A binder for this site on a bacterial polyketide cyclase had to cover a greasy helical surface of tryptophan, leucine and phenylalanine while accommodating the arginines and loops around it. Burying nonpolar side chains is generally favorable, but polar groups buried with them need partners to replace the water they lose. The structures and binding effects described here were all computed rather than measured, and may be mistaken.

Target sequence: MKDQSSIQWPEHYHPQNCPVHVRNELDMAAQPERVWAWLVRAPLWPAWYVNSANLRILESAGTELKPGTRFRWKTFGVTITSTVLEYVPNERLAWDAKGLGVDAYHAWLLRPSANGCDVLTEETQHGWLARLGQLFLPNRMSKYHQIWLESLQDKALSGFPDSD

Starting nanobody (VHH): EVQLVESGGGLVQPGGSLTLSCAASGSTSGIVGMAWYRQAPGKKRELVAGIAITGLTDYMDSVKGRFTISRDNAKNSVYLQMNSLRAEDTAVYYCAAVTLRGLAFVLYWGQGTLVTVSS

Predicted structure:
Amino acid sequence: MKDQSSIQWPEHYHPQNCPVHVRNELDMAAQPERVWAWLVRAPLWPAWYVNSANLRILESAGTELKPGTRFRWKTFGVTITSTVLEYVPNERLAWDAKGLGVDAYHAWLLRPSANGCDVLTEETQHGWLARLGQLFLPNRMSKYHQIWLESLQDKALSGFPDSD
Amino acid sequence: EVQLVESGGGLVQPGGSLTLSCAASGSTSGIVGMAWYRQAPGKKRELVAGIAITGLTDYMDSVKGRFTISRDNAKNSVYLQMNSLRAEDTAVYYCAAVTLRGLAFVLYWGQGTLVTVSS
């Protein structure tokens, strides 16, 4: 019954309901477990993904994302607060994002592939800042999401992240 | 360091027309686009129309076909031609200039001009 080949969207964030929708994909030469391990270690993102900064998990000293984790970070120059809303280990991760002019949902789907792991990431947005981005710099989000995928592959190829 | 001055607001009957103007001055070479926003009492400010330096335009759905955004590069000005006005278009209209600093948009706002659509 679950569609394992696509992102499962909340109604508010379904691409048909959002003025902004970005989709990126990369078939990585690394296994899903390794890709996942780097992806959920969000406090480490600023060390390897150029478009992330000041990331901290709220209400705990946690070192990785869990179901319901709230985290605050800066991307595209905007500070946002995100809440993990979908979490299926090694398979699915999604969070919302709220900030000045930002109301977004960002989702990841990891699928085993012949090369290792096919990673799909998609984001939808409402909000006036998102519409400005689409109008004035229409490829900016897609460009940086692809950089994120490529950087994630590089980390996944380097091994697992260190334990706490 | 971009200053924006709006003009052209006023009282108009339903079905009427107005042209809003916005003149930009100061450090204008960094502008990547200009936009009109509006805010009705008790509502959030919303994007009405935008025009990128590339010439690409965008409009909110409810104004498509009725409003036209344009610019005059020689005067550093942007215009919003509003036709077939409706009571729901009543709002303070704000001009915005959009610049980019690193990865962040930096917006400059005008003081706003009131448009009232009333019989």

Residues are numbered sequentially along each chain, without an antibody numbering scheme. In the starting model, the binder's CDR3 loop supplied much of the interface, with V98, F105 and L107 lying against the target helix that carries W128, L132 and F136. Binder D58, in CDR2, formed a salt bridge with target R131. Each trial modified the running best, initially this design, and was compared with it.

## Trial 1: M34D

The predicted effect of M34D in CDR1 was neutral, and it was not kept. Methionine and aspartate both only grazed target F136, which suggests that the interface depended little on this side chain.

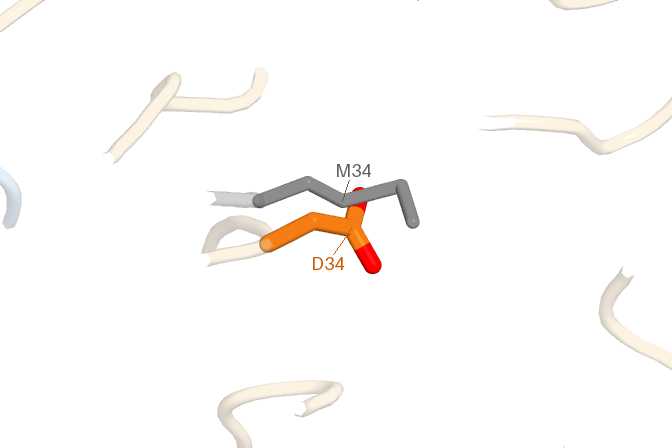
M34D is shown with the old side chain gray and the new one orange; target residues, blue in close-ups, are too distant to appear here. In every panel, a dashed line is a polar contact in that particular model; the description keeps to bonds found in a majority of the models.

## Trial 2: G50R

G50R in CDR2 was disfavored by the calculation and dropped. The glycine had made only marginal contact with target L135. The variant could not be placed reliably on the target, so its contacts were unknown, but a long, charged side chain may have been hard to accommodate beside the nonpolar helix.

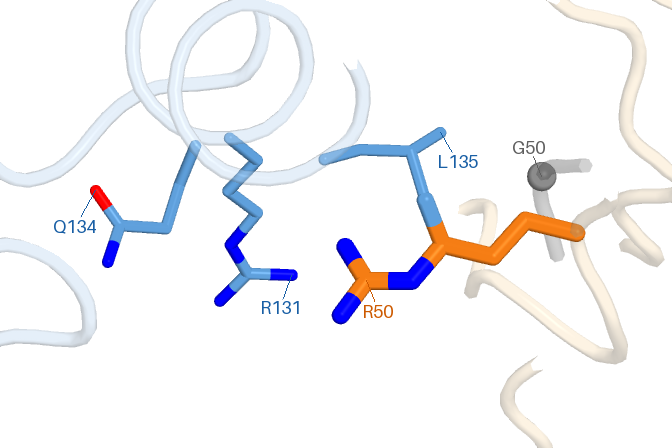
G50R is shown with target R131, Q134 and L135.

## Trial 3: G50I

G50I left predicted stability about the same, so the running best stood. Unlike glycine, isoleucine rested against target W128 and L132. The binder also shifted: its Y37, L47 and I53 gained packing, while its A52 and V98 lost target F136 and its D58 lost target L135. The position could evidently accept a nonpolar side chain, though the gains and losses may have cancelled.

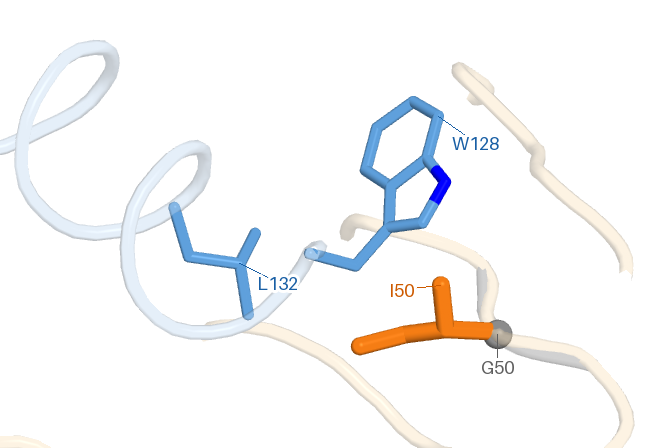
G50I is shown with target W128 and L132, with the old binder laid onto the new pose.

## Trial 4: G33F+G50V

Together, G33F+G50V were predicted to destabilize the complex, and neither was retained. The two binder glycines had lightly brushed target F136 and L135, respectively, and the variant gave no dependable pose. The tolerance of isoleucine at position 50 cast suspicion on G33F in CDR1, but this trial could not separate the two.

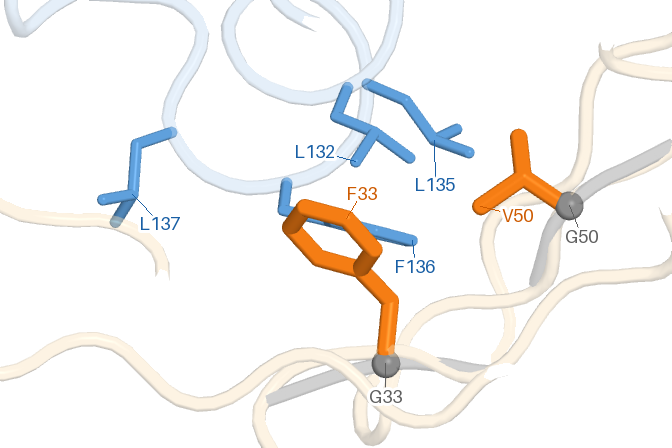
G33F+G50V is overlaid on the earlier pose, beside target L132, L135, F136 and L137.

## Trial 5: Y59F

The calculation was indifferent to Y59F in CDR2, and tyrosine stayed. Either ring scarcely reached target R131, so the tyrosine hydroxyl appeared to contribute little to the interface.

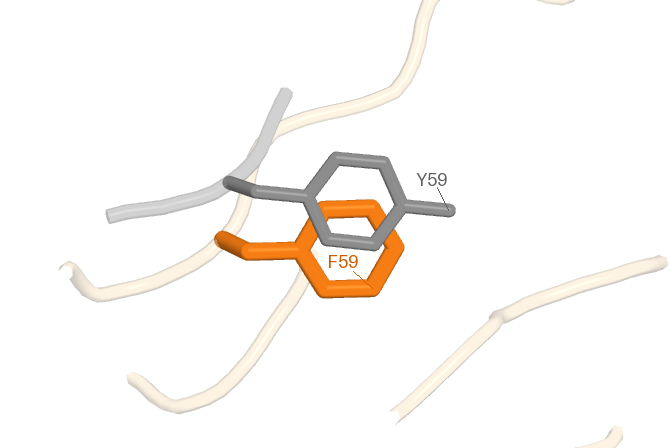
Y59F is shown with no target residue near enough to draw.

## Trial 6: G33K+L107F

G33K+L107F had a negative predicted effect and was set aside. Binder G33 had sat at the edge of target F136, while binder L107 had lain against target W128 and L132. With no trustworthy pose for the variant, the loss could have come from the added charge and bulk in CDR1, the larger ring in CDR3, or both.

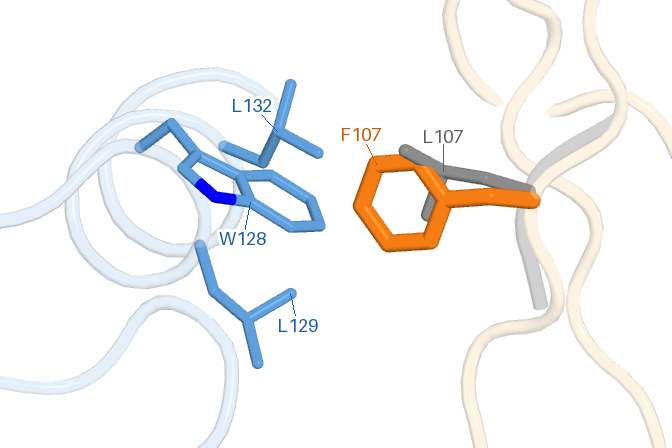
L107F is overlaid on the earlier pose, beside target W128, L129 and L132.

## Trial 7: G33K

G33K alone was disfavored and discarded. No reliable pose showed what replaced the glycine's faint contact with target F136, although lysine plausibly fitted poorly near that nonpolar ring. This substitution was enough to cause a loss, so the previous trial said little about L107F itself.

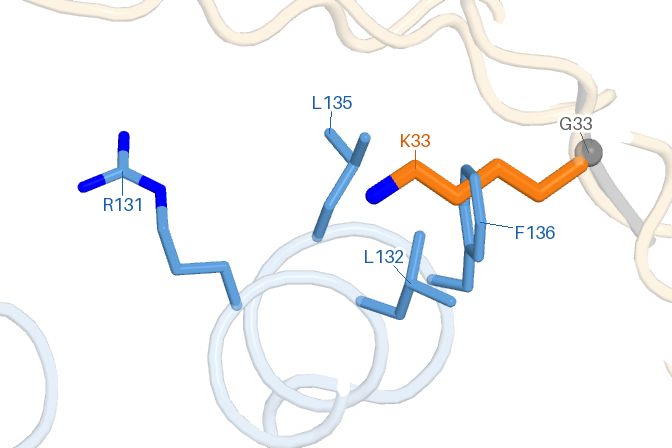
G33K is overlaid on the earlier pose, beside target R131, L132, L135 and F136.

## Trial 8: V98I

V98I in CDR3 made no appreciable difference to the prediction and was not adopted. Isoleucine met target L132 and F136 just as valine had, its extra carbon finding no new partner.

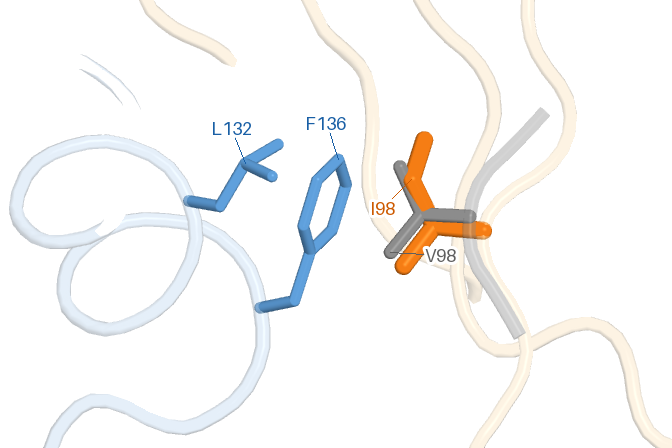
V98I is shown with target L132 and F136.

## Trial 9: L107E

L107E was predicted to destabilize the complex, so leucine remained. It had covered target W128 and L132, whereas the glutamate variant could not be positioned with confidence. A likely explanation is that a carboxylate pays heavily to shed water, and this hydrophobic patch offered little in return.

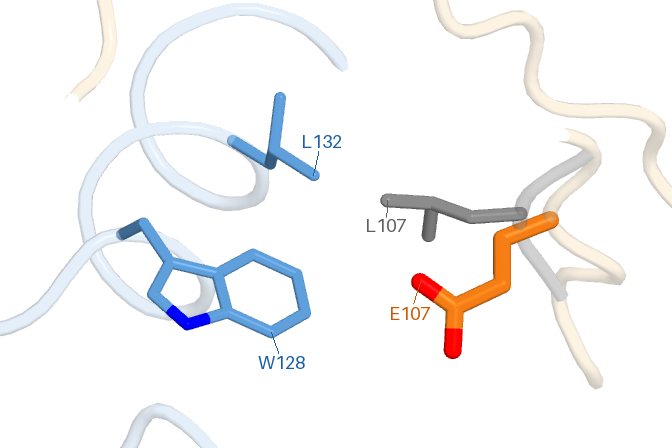
L107E is overlaid on the earlier pose, beside target W128 and L132.

## Trial 10: G33D+D58N

The calculation strongly disfavored G33D+D58N, and the pair was rejected. G33D introduced a charge where glycine had skimmed target F136. D58N removed the charge behind the salt bridge to target R131, at a position that had also touched target L135. Both could have hurt, but the variant's pose was uncertain and neither substitution was tested alone.

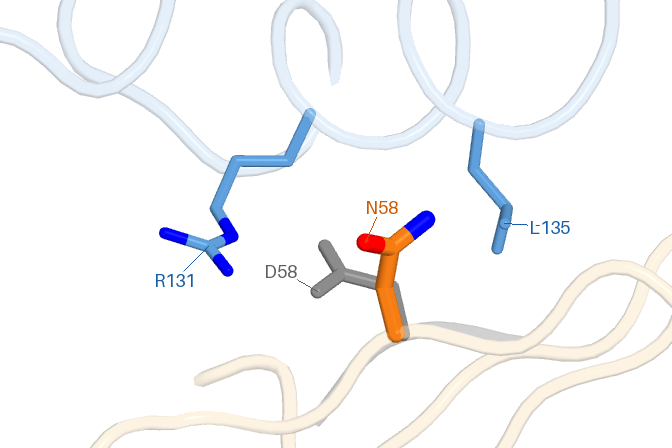
D58N is overlaid on the earlier pose, beside target R131 and L135.

## Trial 11: M34H+Y59W

M34H+Y59W was neither favored nor disfavored, leaving the running best unchanged. Binder H34, like methionine, hardly touched target F136. Binder W59 went from the tyrosine's glancing contact to a backbone hydrogen bond with target R131. A new hydrogen bond in a model thus need not bring a predicted gain.

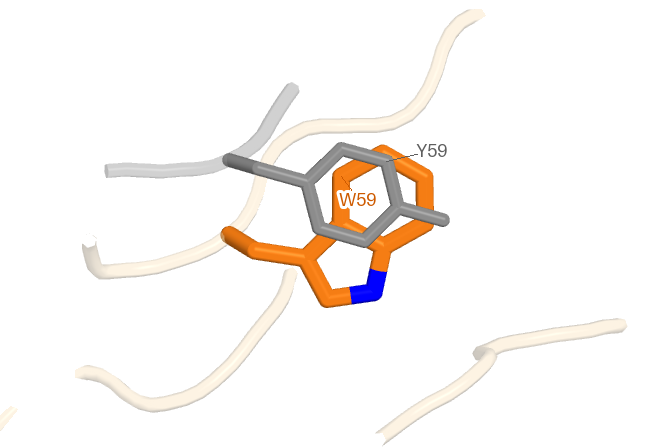
Y59W is shown with no target residue within drawing range.

## Trial 12: G33P

For G33P the predicted effect was negative, and glycine was retained. The variant yielded no credible pose to compare with the glycine's slight contact with target F136. Every variant replacing this glycine had now fared worse, suggesting that the position needed its small size or its backbone freedom.

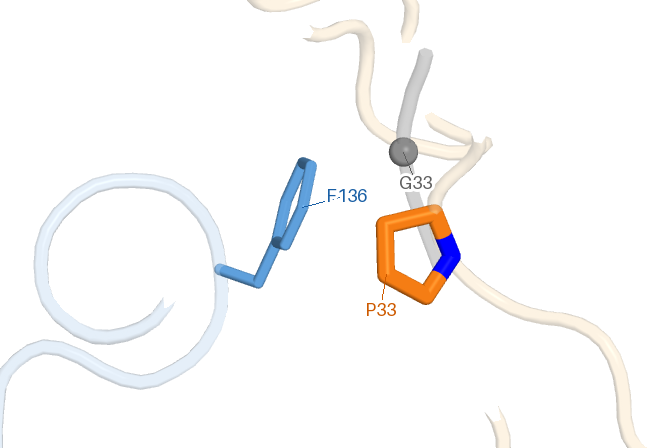
G33P is shown with target F136.

## Trial 13: A104Q

A104Q in CDR3 was predicted to stabilize the complex greatly, and the variant became the running best. Alanine had simply rested on target G77. Glutamine packed against target F76 and G77, hydrogen-bonded to their backbone, and also hydrogen-bonded to target N51. Its longer reach and its amide, which can both donate and accept hydrogen bonds, probably suited these loops.

The binder shifted too. Its framework residues Y37 and R45 met target L100, and its L47 met target W128, while its A52 and V98 left target F136 and its D58 left target L135. A similar rearrangement had accompanied G50I without benefit, which pointed to the glutamine's own contacts as the likelier source of the gain.

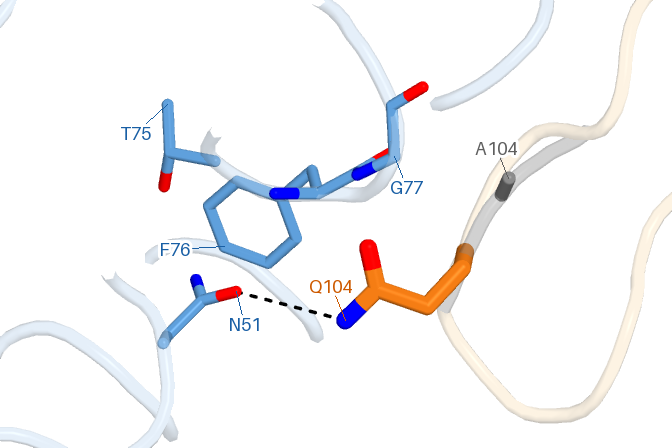
A104Q is shown with target N51, T75, F76 and G77.

## Trial 14: F105L

F105L, made on the design carrying Q104, was disfavored by the calculation and not kept. The phenylalanine had nestled among target V78, L129, L132 and R140, with a backbone-to-backbone hydrogen bond to target F76. Leucine kept only target L129 and R140, and the binder moved, trading its recent framework contacts for others on the helix. The aromatic ring seemed to fill a space that leucine could not, perhaps holding the backbone in place as well.

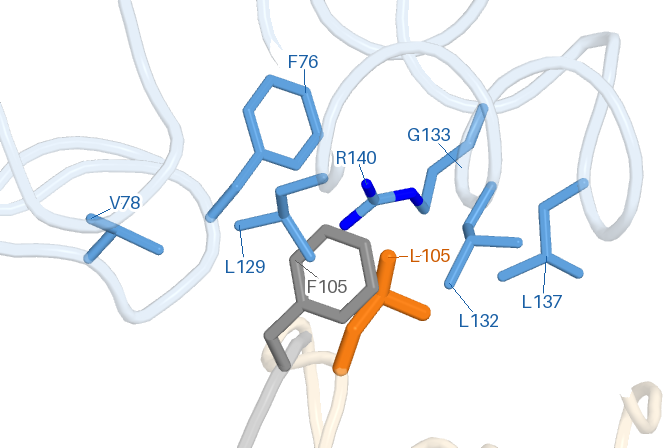
F105L is shown with target residues including F76, V78, L129, L132 and R140.

## Trial 15: T57E+L107F

The predicted effect of T57E+L107F was positive, and both substitutions joined A104Q in the running best. Binder position 57, in CDR2, had no steady target contact before or after. Binder L107 had by now been lying against target L129, and phenylalanine kept that contact while also reaching target L100.

Elsewhere, binder Y37 and D58 gained hydrogen bonds to the backbone of target L100 and W128, respectively, and binder L47 reached target G101, while binder R45 and V98 lost some packing. The larger ring offered the more visible explanation, but a contribution from T57E could not be excluded.

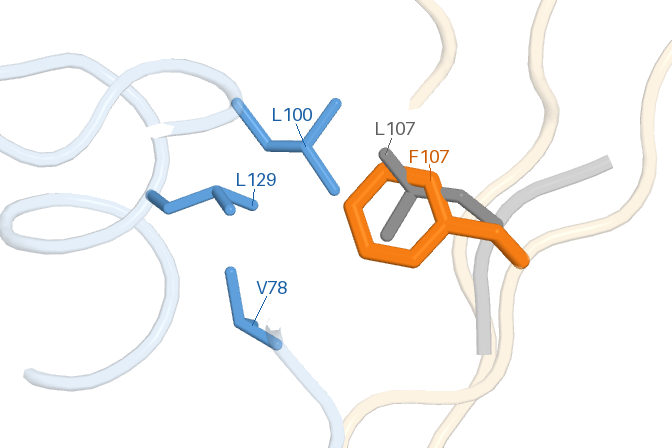
L107F is shown with target V78, L100 and L129.

## Trial 16: D58L+Q104A

D58L+Q104A was predicted to destabilize the complex and was not carried forward. Binder D58 had packed against target W128 and hydrogen-bonded to its backbone, whereas leucine lay against target R131 and L135. Binder A104 lost the glutamine's hydrogen bonds and only brushed target F76 and G77. The pose shifted, and binder Y37 lost its bond to target L100. The result agreed with the earlier benefit of glutamine, although the share due to D58L remained unknown.

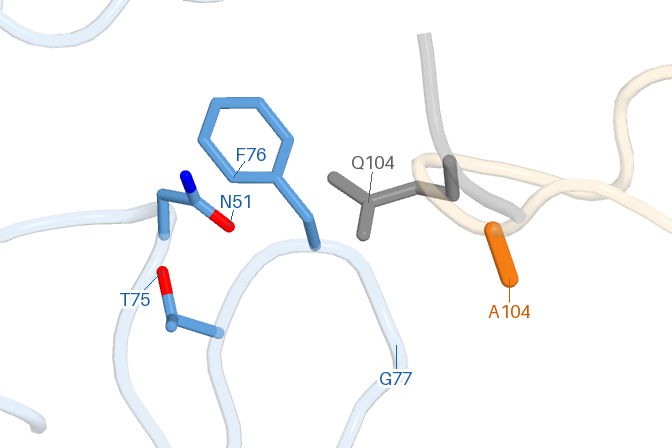
Q104A is shown with target N51, T75, F76 and G77.

## The final design and what the target wants

The best design overall carried T57E+A104Q+L107F. The calculation strongly favored it over the start, and its interface was predicted with confidence.

Final sequence: EVQLVESGGGLVQPGGSLTLSCAASGSTSGIVGMAWYRQAPGKKRELVAGIAITGLEDYMDSVKGRFTISRDNAKNSVYLQMNSLRAEDTAVYYCAAVTLRGLQFVFYWGQGTLVTVSS

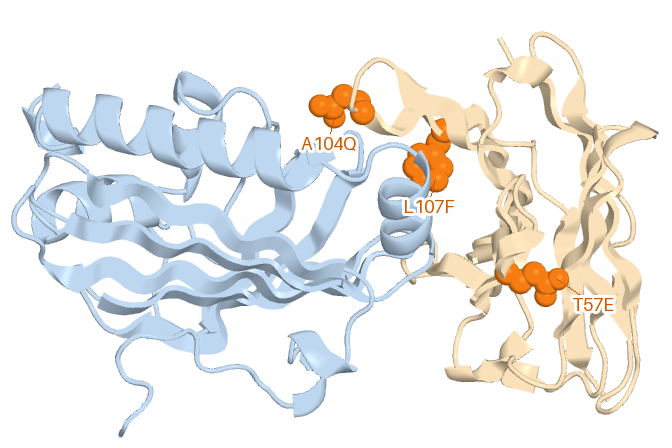
The final complex is shown with the target pale blue, the binder pale orange and the side chains of T57E+A104Q+L107F as orange spheres.

The predictions favor a binder whose CDR3 combines hydrophobic coverage with well-placed hydrogen bonds. The clearest preferences are glutamine at binder position 104, bonding to target N51 and the backbone of F76 and G77, and phenylalanine at 105, fitting between target V78 and the helix. Position 107 suits a nonpolar side chain, with phenylalanine favored in company with binder E57. In the final model, binder V32, I53, V98 and L103 extended the nonpolar contact, while binder Y37 and D58 bonded to the target backbone.

The predictions argue against replacing binder G33, placing arginine at 50 or glutamate at 107, and shrinking F105 to leucine. Binder positions 34 and 59 tolerated the substitutions tried, as 50 and 98 tolerated isoleucine, but none of these brought a predicted gain.